Student: What surface does this minibinder cover on LptC, the periplasmic protein of the bacterial LPS export transporter? Here are the starting sequences.

Target: MKKSLYFFLILLLTSLSCNNPKIKPSIDTSLDIKNMPTQESWNSKVIFSDSGITKAILYAGHLRVFEKEKETLMDENIKVDFYNSDFKITSTITSKKGRVDDVTKDLYAIDSVVAVSDSGTIVTTDELLFRYKDKKIVSDKFVTIFSKTETIKGYGFKSDQDLQNYVVYNITYISKTDSSSNK

Binder: MKDYDIKLKALEGDNENPDDGIYIFEVDGKNVYLVEKDGEFDDARAADAEFIFEIDEDFEEYEENDAFTEEELEEIKEAIEEYLEELEEN

Predicted complex (target, then binder):
Amino acid sequence: MKKSLYFFLILLLTSLSCNNPKIKPSIDTSLDIKNMPTQESWNSKVIFSDSGITKAILYAGHLRVFEKEKETLMDENIKVDFYNSDFKITSTITSKKGRVDDVTKDLYAIDSVVAVSDSGTIVTTDELLFRYKDKKIVSDKFVTIFSKTETIKGYGFKSDQDLQNYVVYNITYISKTDSSSNK
Amino acid sequence: MKDYDIKLKALEGDNENPDDGIYIFEVDGKNVYLVEKDGEFDDARAADAEFIFEIDEDFEEYEENDAFTEEELEEIKEAIEEYLEELEEN
């Protein structure tokens, strides 16, 4: 009897929900169904752990899970903090948008991407991929790297997760030892 | 000095050793390596295989070749240093 009452009340609540009655769709409704998330949240925090040890924490202003497409879309800014075994942040990635491939767990940081190491190295680009399998950070886009001793610009980037070792490809600019700028 | 066609193909940096690096240049369509230690370039070397960086932990070796003579590699190293100055903004 209590189950039937909750089921009946749930049905009443759903029937009271307004569809978008102001908008008369003139488009293919099958496309609308395919574009609907199975989960949606705001100001989300996602903890990635391995055997009870925190490896990363993802923050997203807006998050949508598309279960059929096996992807998670994020916008309204994202931040990913990467941790070492002592629970200290070794690097942080920020961007305006992101995407997770829910099969591979690969994270794409998209639009206004900034990656910062705990040593103060800064990488800026339009897109970064964190490859979950090998824990590498990569881009095929134009990148700028700012470190204490140099500024490097090129097309293509690869690093470890903590940005300690990195490779820049197709370099178009390099400047060394201009620390006298007093910034 | 001979007019070499130089591009900087790749650079590996190390934040723990910021004055170290591995540079791969393309010089007249051939690979030339420079290793930087403590802010100083070692001798230029020519090799056949793509240089696999230290970040690619499965790399074991590359083979040096005779694409350039030792005198040419000394000249190429100087041309590379001039090229690197040209890559800087004003």

Tutor: It covers the target's last strands and neighbouring loops. The binder's first strand, from L8 to G13, pairs through backbone hydrogen bonds with the target's Y166 to I171, while its loops and helix flank that pairing. All structures and outcomes here are computed rather than measured, with each effect coming from a comparison of predicted interfaces.

Student: The first round makes L8Y in the binder's first strand. What happens?

Tutor: It is predicted to destabilize the complex severely. L8 hydrogen-bonds to the backbone of the target's I171 and rests against its side chain. With tyrosine, no reliable binding arrangement emerges, perhaps because a hydroxyl is costly to bury on a nonpolar surface. The starting design remains the incumbent, our best so far.

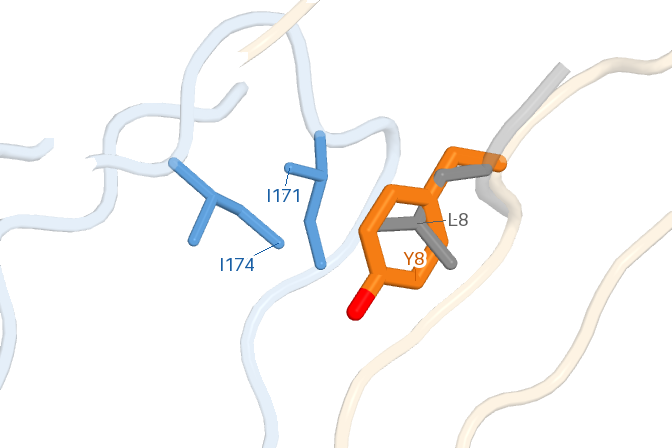
L8Y beside the target's I171 and I174, with the old side chain gray, the new one orange and target residues blue. Each close-up shows one of several predicted models, with close polar atoms joined by dashes; a bond that most other predictions lack is treated as absent in the text.

Student: What about L8I?

Tutor: That is also expected to hurt badly. Leucine's fit against the target's I171 gives way to an uncertain placement of the binder. Isoleucine is just as greasy but branches next to the backbone, so shape probably matters here.

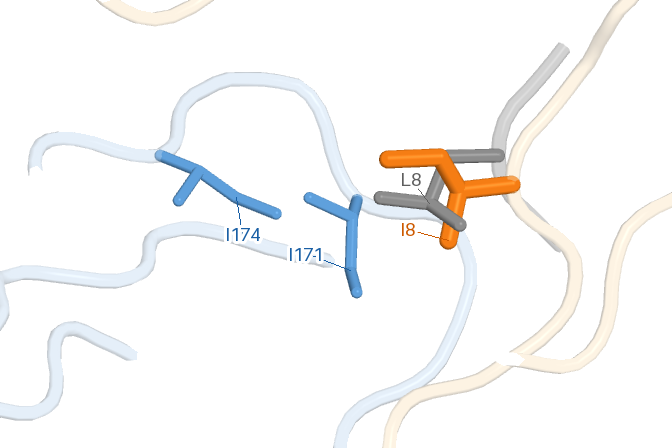
L8I near the target's I171 and I174.

Student: Next come F53V in a loop and Y83I in the helix.

Tutor: Together they are predicted to destabilize the complex greatly. The binder's F53 lies against the target's V167, while Y83 only grazes I171. The variant has no dependable docking position. Shrinking two aromatics could remove interface or core packing, but their effects can't be separated.

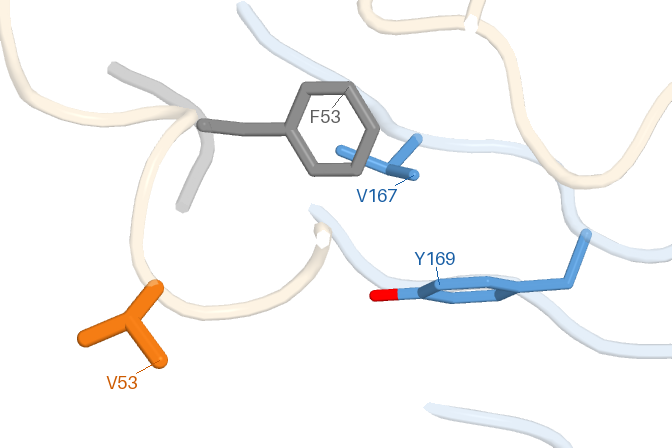
F53V, laid onto the earlier design's pose, with the target's V167 and Y169.

Student: How do K9Y and P18L fare?

Tutor: They are expected to hurt a great deal. K9 pairs with the backbone of the target's N170, and P18, in a loop, brushes T149 and E150. Afterwards the binder cannot be placed reliably. Losing proline might loosen that loop, though this round isolates neither mutation.

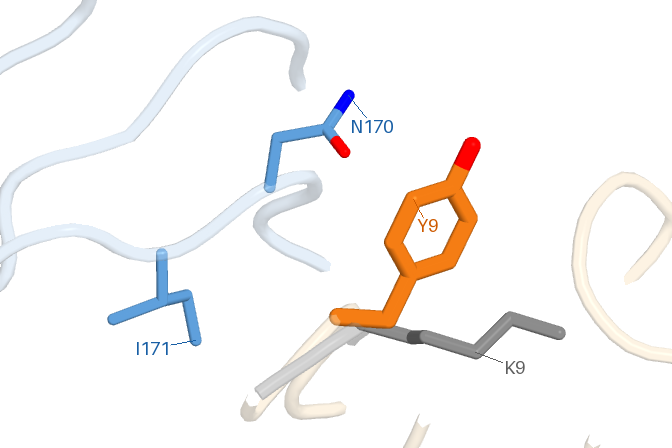
K9Y by the target's N170 and I171.

Student: And E12P, within the first strand?

Tutor: The complex is predicted to be strongly destabilized. E12 lies against the target's V167, and the proline variant finds no convincing fit. Proline lacks a backbone NH and distorts strands, so it probably disrupts the pairing around it.

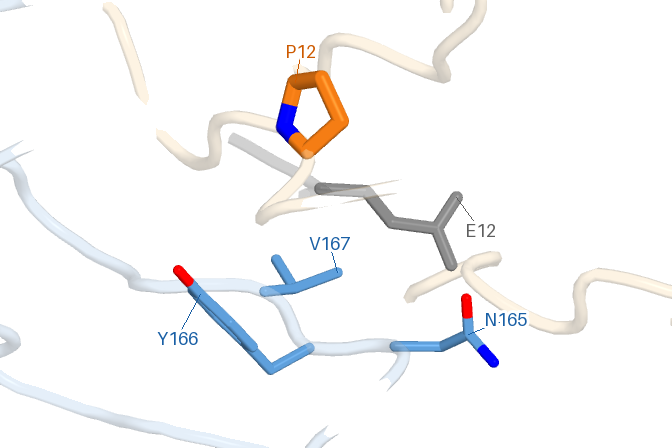
E12P opposite the target's N165, Y166 and V167.

Student: What if L11Y comes with E12D?

Tutor: That pair is expected to hurt heavily. L11 touches the target's I152 and bonds to the backbone of V168, while E12 meets V167. The new arrangement is too uncertain to read. Tyrosine may crowd leucine's space, and aspartate is a poor strand former, so either could be responsible.

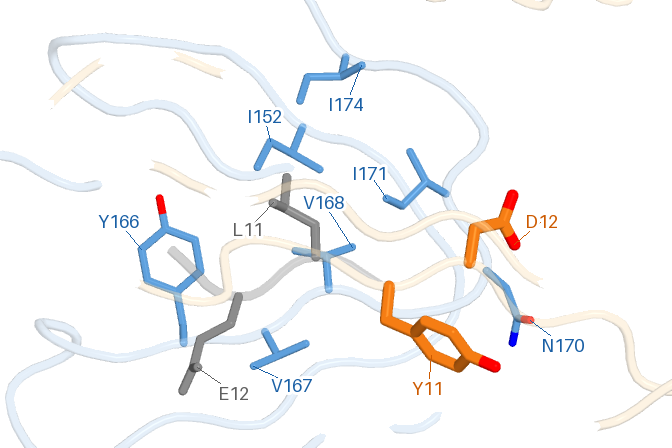
L11Y and E12D among the target's I152, V167 and V168.

Student: The next round combines L8F with D58E.

Tutor: This is predicted to stabilize the complex, and both mutations enter the incumbent. F8 keeps leucine's backbone bond and side-chain contact with the target's I171, and also reaches I174. Loop position 58 makes no lasting contact with either side chain. A broad nonpolar ring spanning the isoleucines is the likelier explanation, although it isn't tested alone.

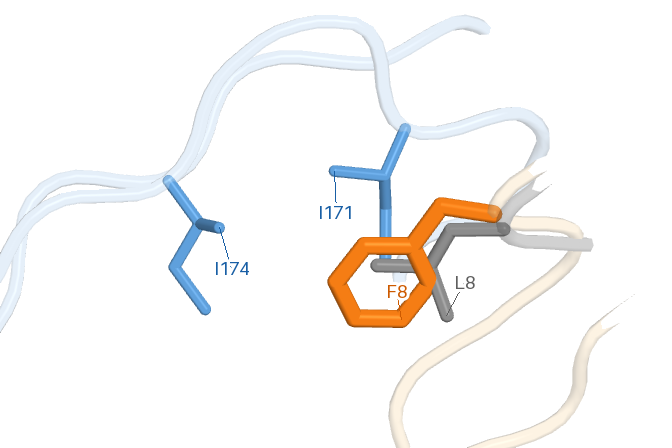
L8F with the target's I171 and I174.

Student: What do E12M and Y23R do?

Tutor: They are expected to hurt, so neither stays. M12 touches the target's V167 just as glutamate does. In the second strand, Y23 lies against the target's I174 in the incumbent; arginine instead forms a salt bridge with E150 but sits near the positive K176. The binder's N15 and I55 also lose contacts with T121 and K136. Repulsion and lost packing may outweigh the new bridge.

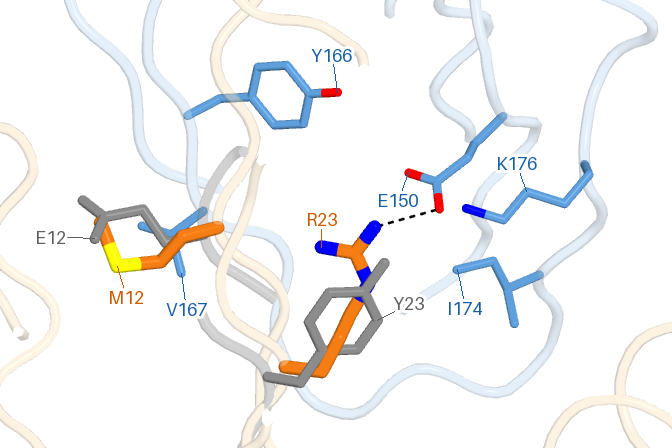
Y23R and E12M with the target's E150, V167, I174 and K176.

Student: How about D14N with E88S?

Tutor: These are expected to help, and both are carried forward. At the end of the first strand, D14 only skims the target's Q164 and N165, whereas N14 hydrogen-bonds to N165. In the helix, E88 makes glancing contact around S175, while the smaller serine settles against it. Neutral polar groups may suit these uncharged partners, but the credit can't be divided.

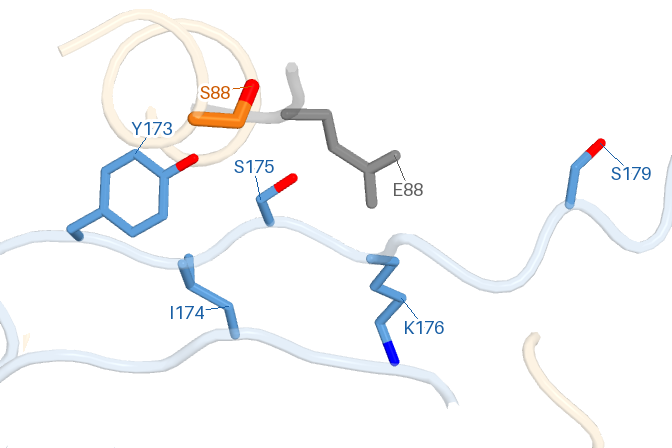
E88S beside the target's I174, S175 and K176.

Student: Now F8Y together with L84I?

Tutor: A large destabilization of the complex is predicted. F8 covers the target's I171 and I174, and L84 in the helix just brushes I174. The variant has no trustworthy placement. Since tyrosine at position 8 hurts alone in the first round, its hydroxyl is the main suspect.

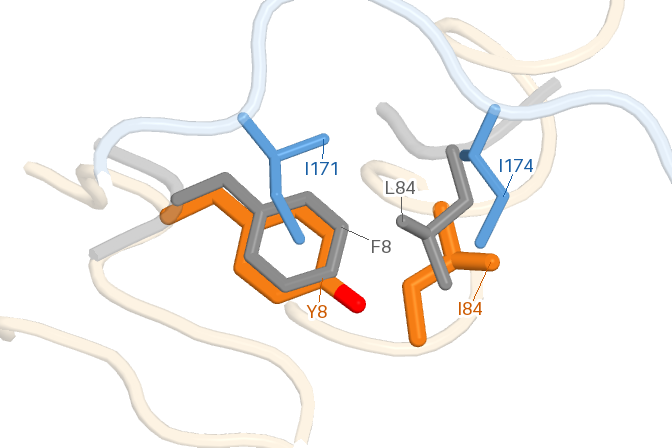
F8Y and L84I near the target's I171 and I174.

Student: What comes of L11N and L84M?

Tutor: They are expected to hurt severely, leaving the binder's position unresolved. Asparagine puts a short polar group where L11 meets the target's nonpolar I152, which plausibly costs more than changing L84's marginal contact with I174. The pairing of mutations leaves that open.

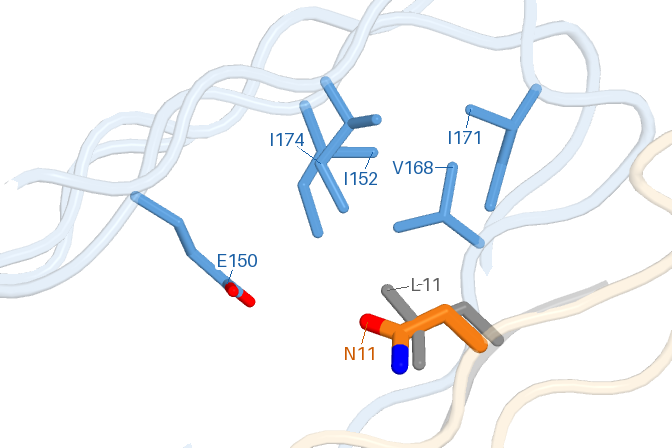
L11N with the target's I152, V168 and I171.

Student: And G13K on its own?

Tutor: G13K is predicted to stabilize the complex and joins the incumbent. Glycine offers only a backbone bond to the target's Y166. Lysine keeps it, lays its long chain against Y166 and E150, forms a salt bridge with E150, and adds a hydrogen bond involving the backbone to N165. The binder's E12 and N15 gain bonds to N165 and Q164, while N14 loses its bond to N165 and Y23 one to K176. The added packing and charge pairing seem to outweigh the nearby positive K176.

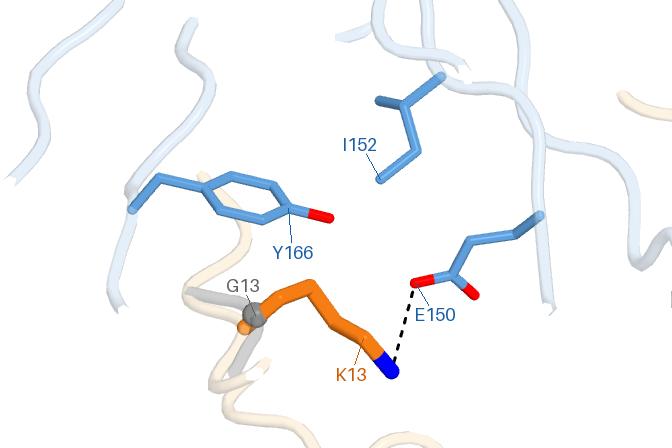
G13K with the target's E150, I152 and Y166.

Student: Then what about K13N with P18I?

Tutor: The expectation is that they hurt greatly. N13 still pairs with and touches the target's Y166, but the E150 salt bridge disappears. P18 rests on T149, whereas isoleucine finds no consistent partner. The binder's N15 also loses hydrogen bonds to S119 and T121, and E12 its bond to N165. Both the missing charge and a shifted loop may contribute.

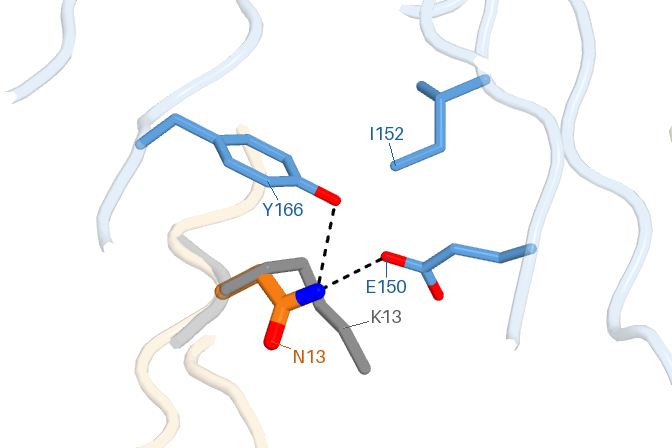
K13N facing the target's E150, I152 and Y166.

Student: Next are E12F and S88E.

Tutor: They are predicted to destabilize the complex. F12 still meets the target's V167 but cannot make glutamate's hydrogen bond to N165. The binder's K13 and N15 lose bonds to N165 and Q164, though N14 regains one to N165. E88 touches S175 as serine does, so the disturbed polar network seems the likelier cause.

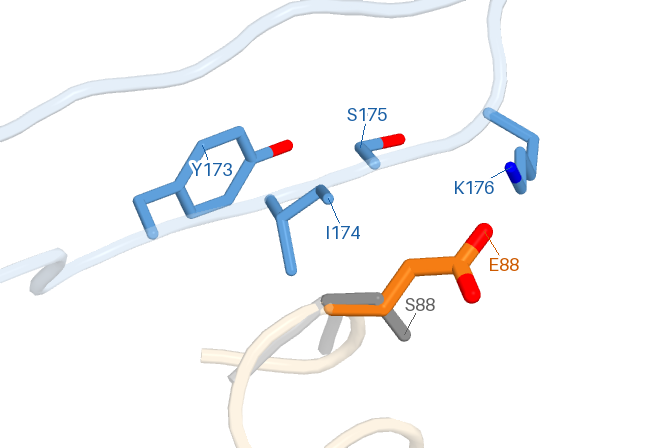
S88E next to the target's I174, S175 and K176.

Student: What happens with A10G and L11W?

Tutor: They are expected to hurt sharply. In the incumbent, A10 touches the target's Y169 and L11 touches I152. The variant moves to another surface, where W11 lies against I27 and P37 through E40, and G10 skims E40 to W42. Tryptophan may be too large for the original site and glycine may loosen the strand; the new contacts evidently don't compensate.

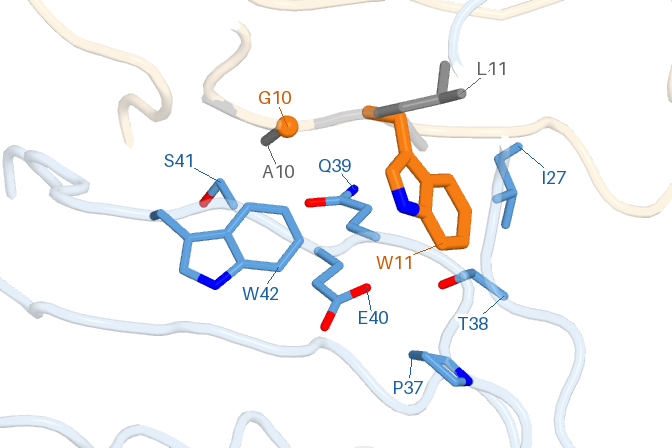
L11W and A10G, with the old binder laid onto the new pose, by the target's I27 and P37 through W42.

Student: And F8V with A10W?

Tutor: The prediction is a complex destabilized by a wide margin. V8 keeps the contacts with the target's I171, and W10 touches V167 as well as alanine's partner Y169. However, the binder's E12, K13 and N15 lose bonds to N165 and Q164, while N14 and I55 pick up contacts. Valine may underfill its site, or tryptophan may nudge the strand; the contacts don't settle which.

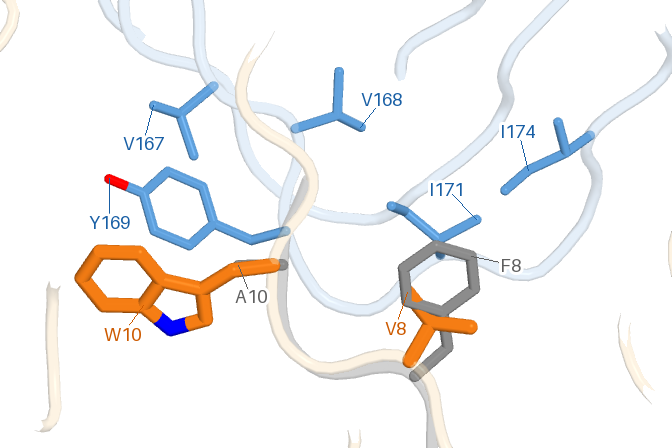
A10W and F8V with the target's V167, Y169 and I171.

Student: What does K9Y do by itself?

Tutor: It is predicted to leave stability essentially unchanged, so the incumbent keeps lysine. Tyrosine preserves the backbone bond to the target's N170 and adds contact with Y169, without evident benefit. This points to P18L as the trouble in their earlier combination, although the surrounding design now differs.

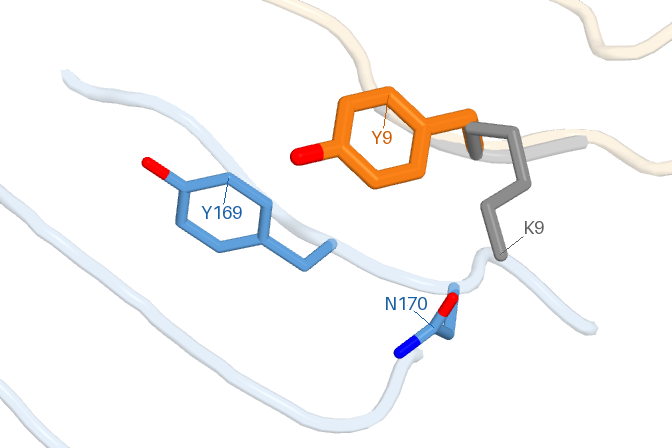
K9Y alongside the target's Y169 and N170.

Student: How do F8Y and K13I turn out?

Tutor: They are expected to hurt badly, and no credible docking remains. Tyrosine again brings a hydroxyl toward the target's I171, while isoleucine cannot replace K13's salt bridge to E150. Position 8 could explain the result by itself, so this says little about isoleucine.

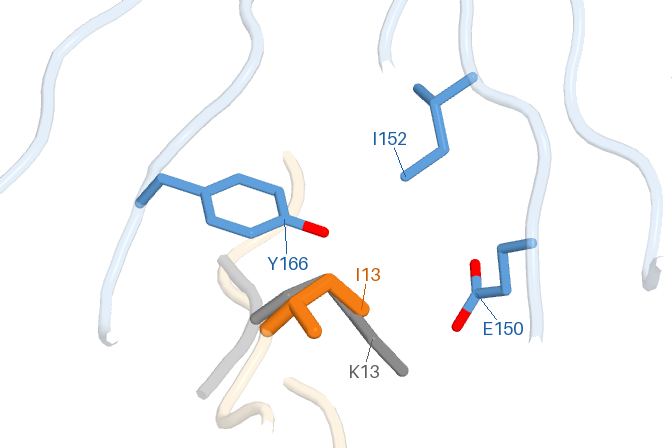
K13I near the target's E150, I152 and Y166.

Student: Which design is best overall?

Tutor: The one carrying L8F, G13K, D14N, D58E and E88S. It is predicted to form a far more stable complex than the start, with a confidently modelled interface.

Final binder: MKDYDIKFKALEKNNENPDDGIYIFEVDGKNVYLVEKDGEFDDARAADAEFIFEIDEEFEEYEENDAFTEEELEEIKEAIEEYLEELSEN

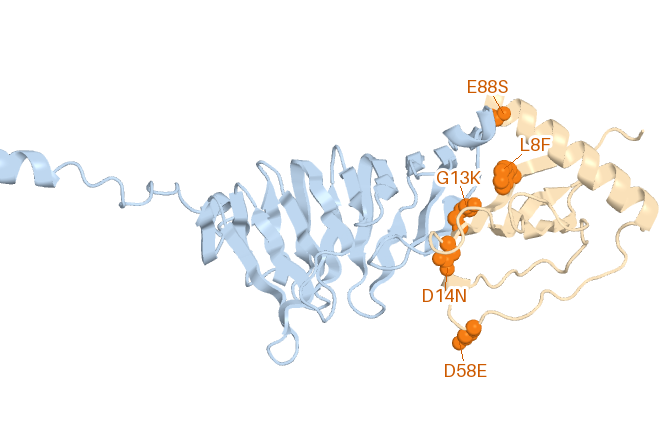
The whole final complex, with the target pale blue, the binder pale orange and side chains that differ from the start as orange spheres.

Student: So what does this target want from a binder?

Tutor: The predictions favor an unbroken strand paired with the target's Y166 to I171. Along it, they favor phenylalanine at binder position 8 against I171, alanine at 10 against Y169, leucine at 11 against I152, and glutamate at 12, touching V167 and bonding to N165. Lysine at 13, reaching across Y166 to E150, is the one gain shown by a single mutation. Position 9 works mainly through its backbone and accepts lysine or tyrosine.

Around that strand, the favored design has N15 bonding to the target's S119, T121 and Q164, and P18 resting on T149. The binder's F53 covers V167, I55 lies by K158 and S159, and L87 and S88 meet I174 and S175. Its acidic E36 and D56 pair with the target's K176 and K158. Several of these positions are never varied, so their importance is inferred from contacts alone.

The predictions most clearly disfavor tyrosine or isoleucine at position 8 and proline at 12. With less certainty, since the mutations come in pairs, they argue against bulky or polar replacements for L11, resizing A10, replacing P18, shrinking F53, and giving up the charge at 13.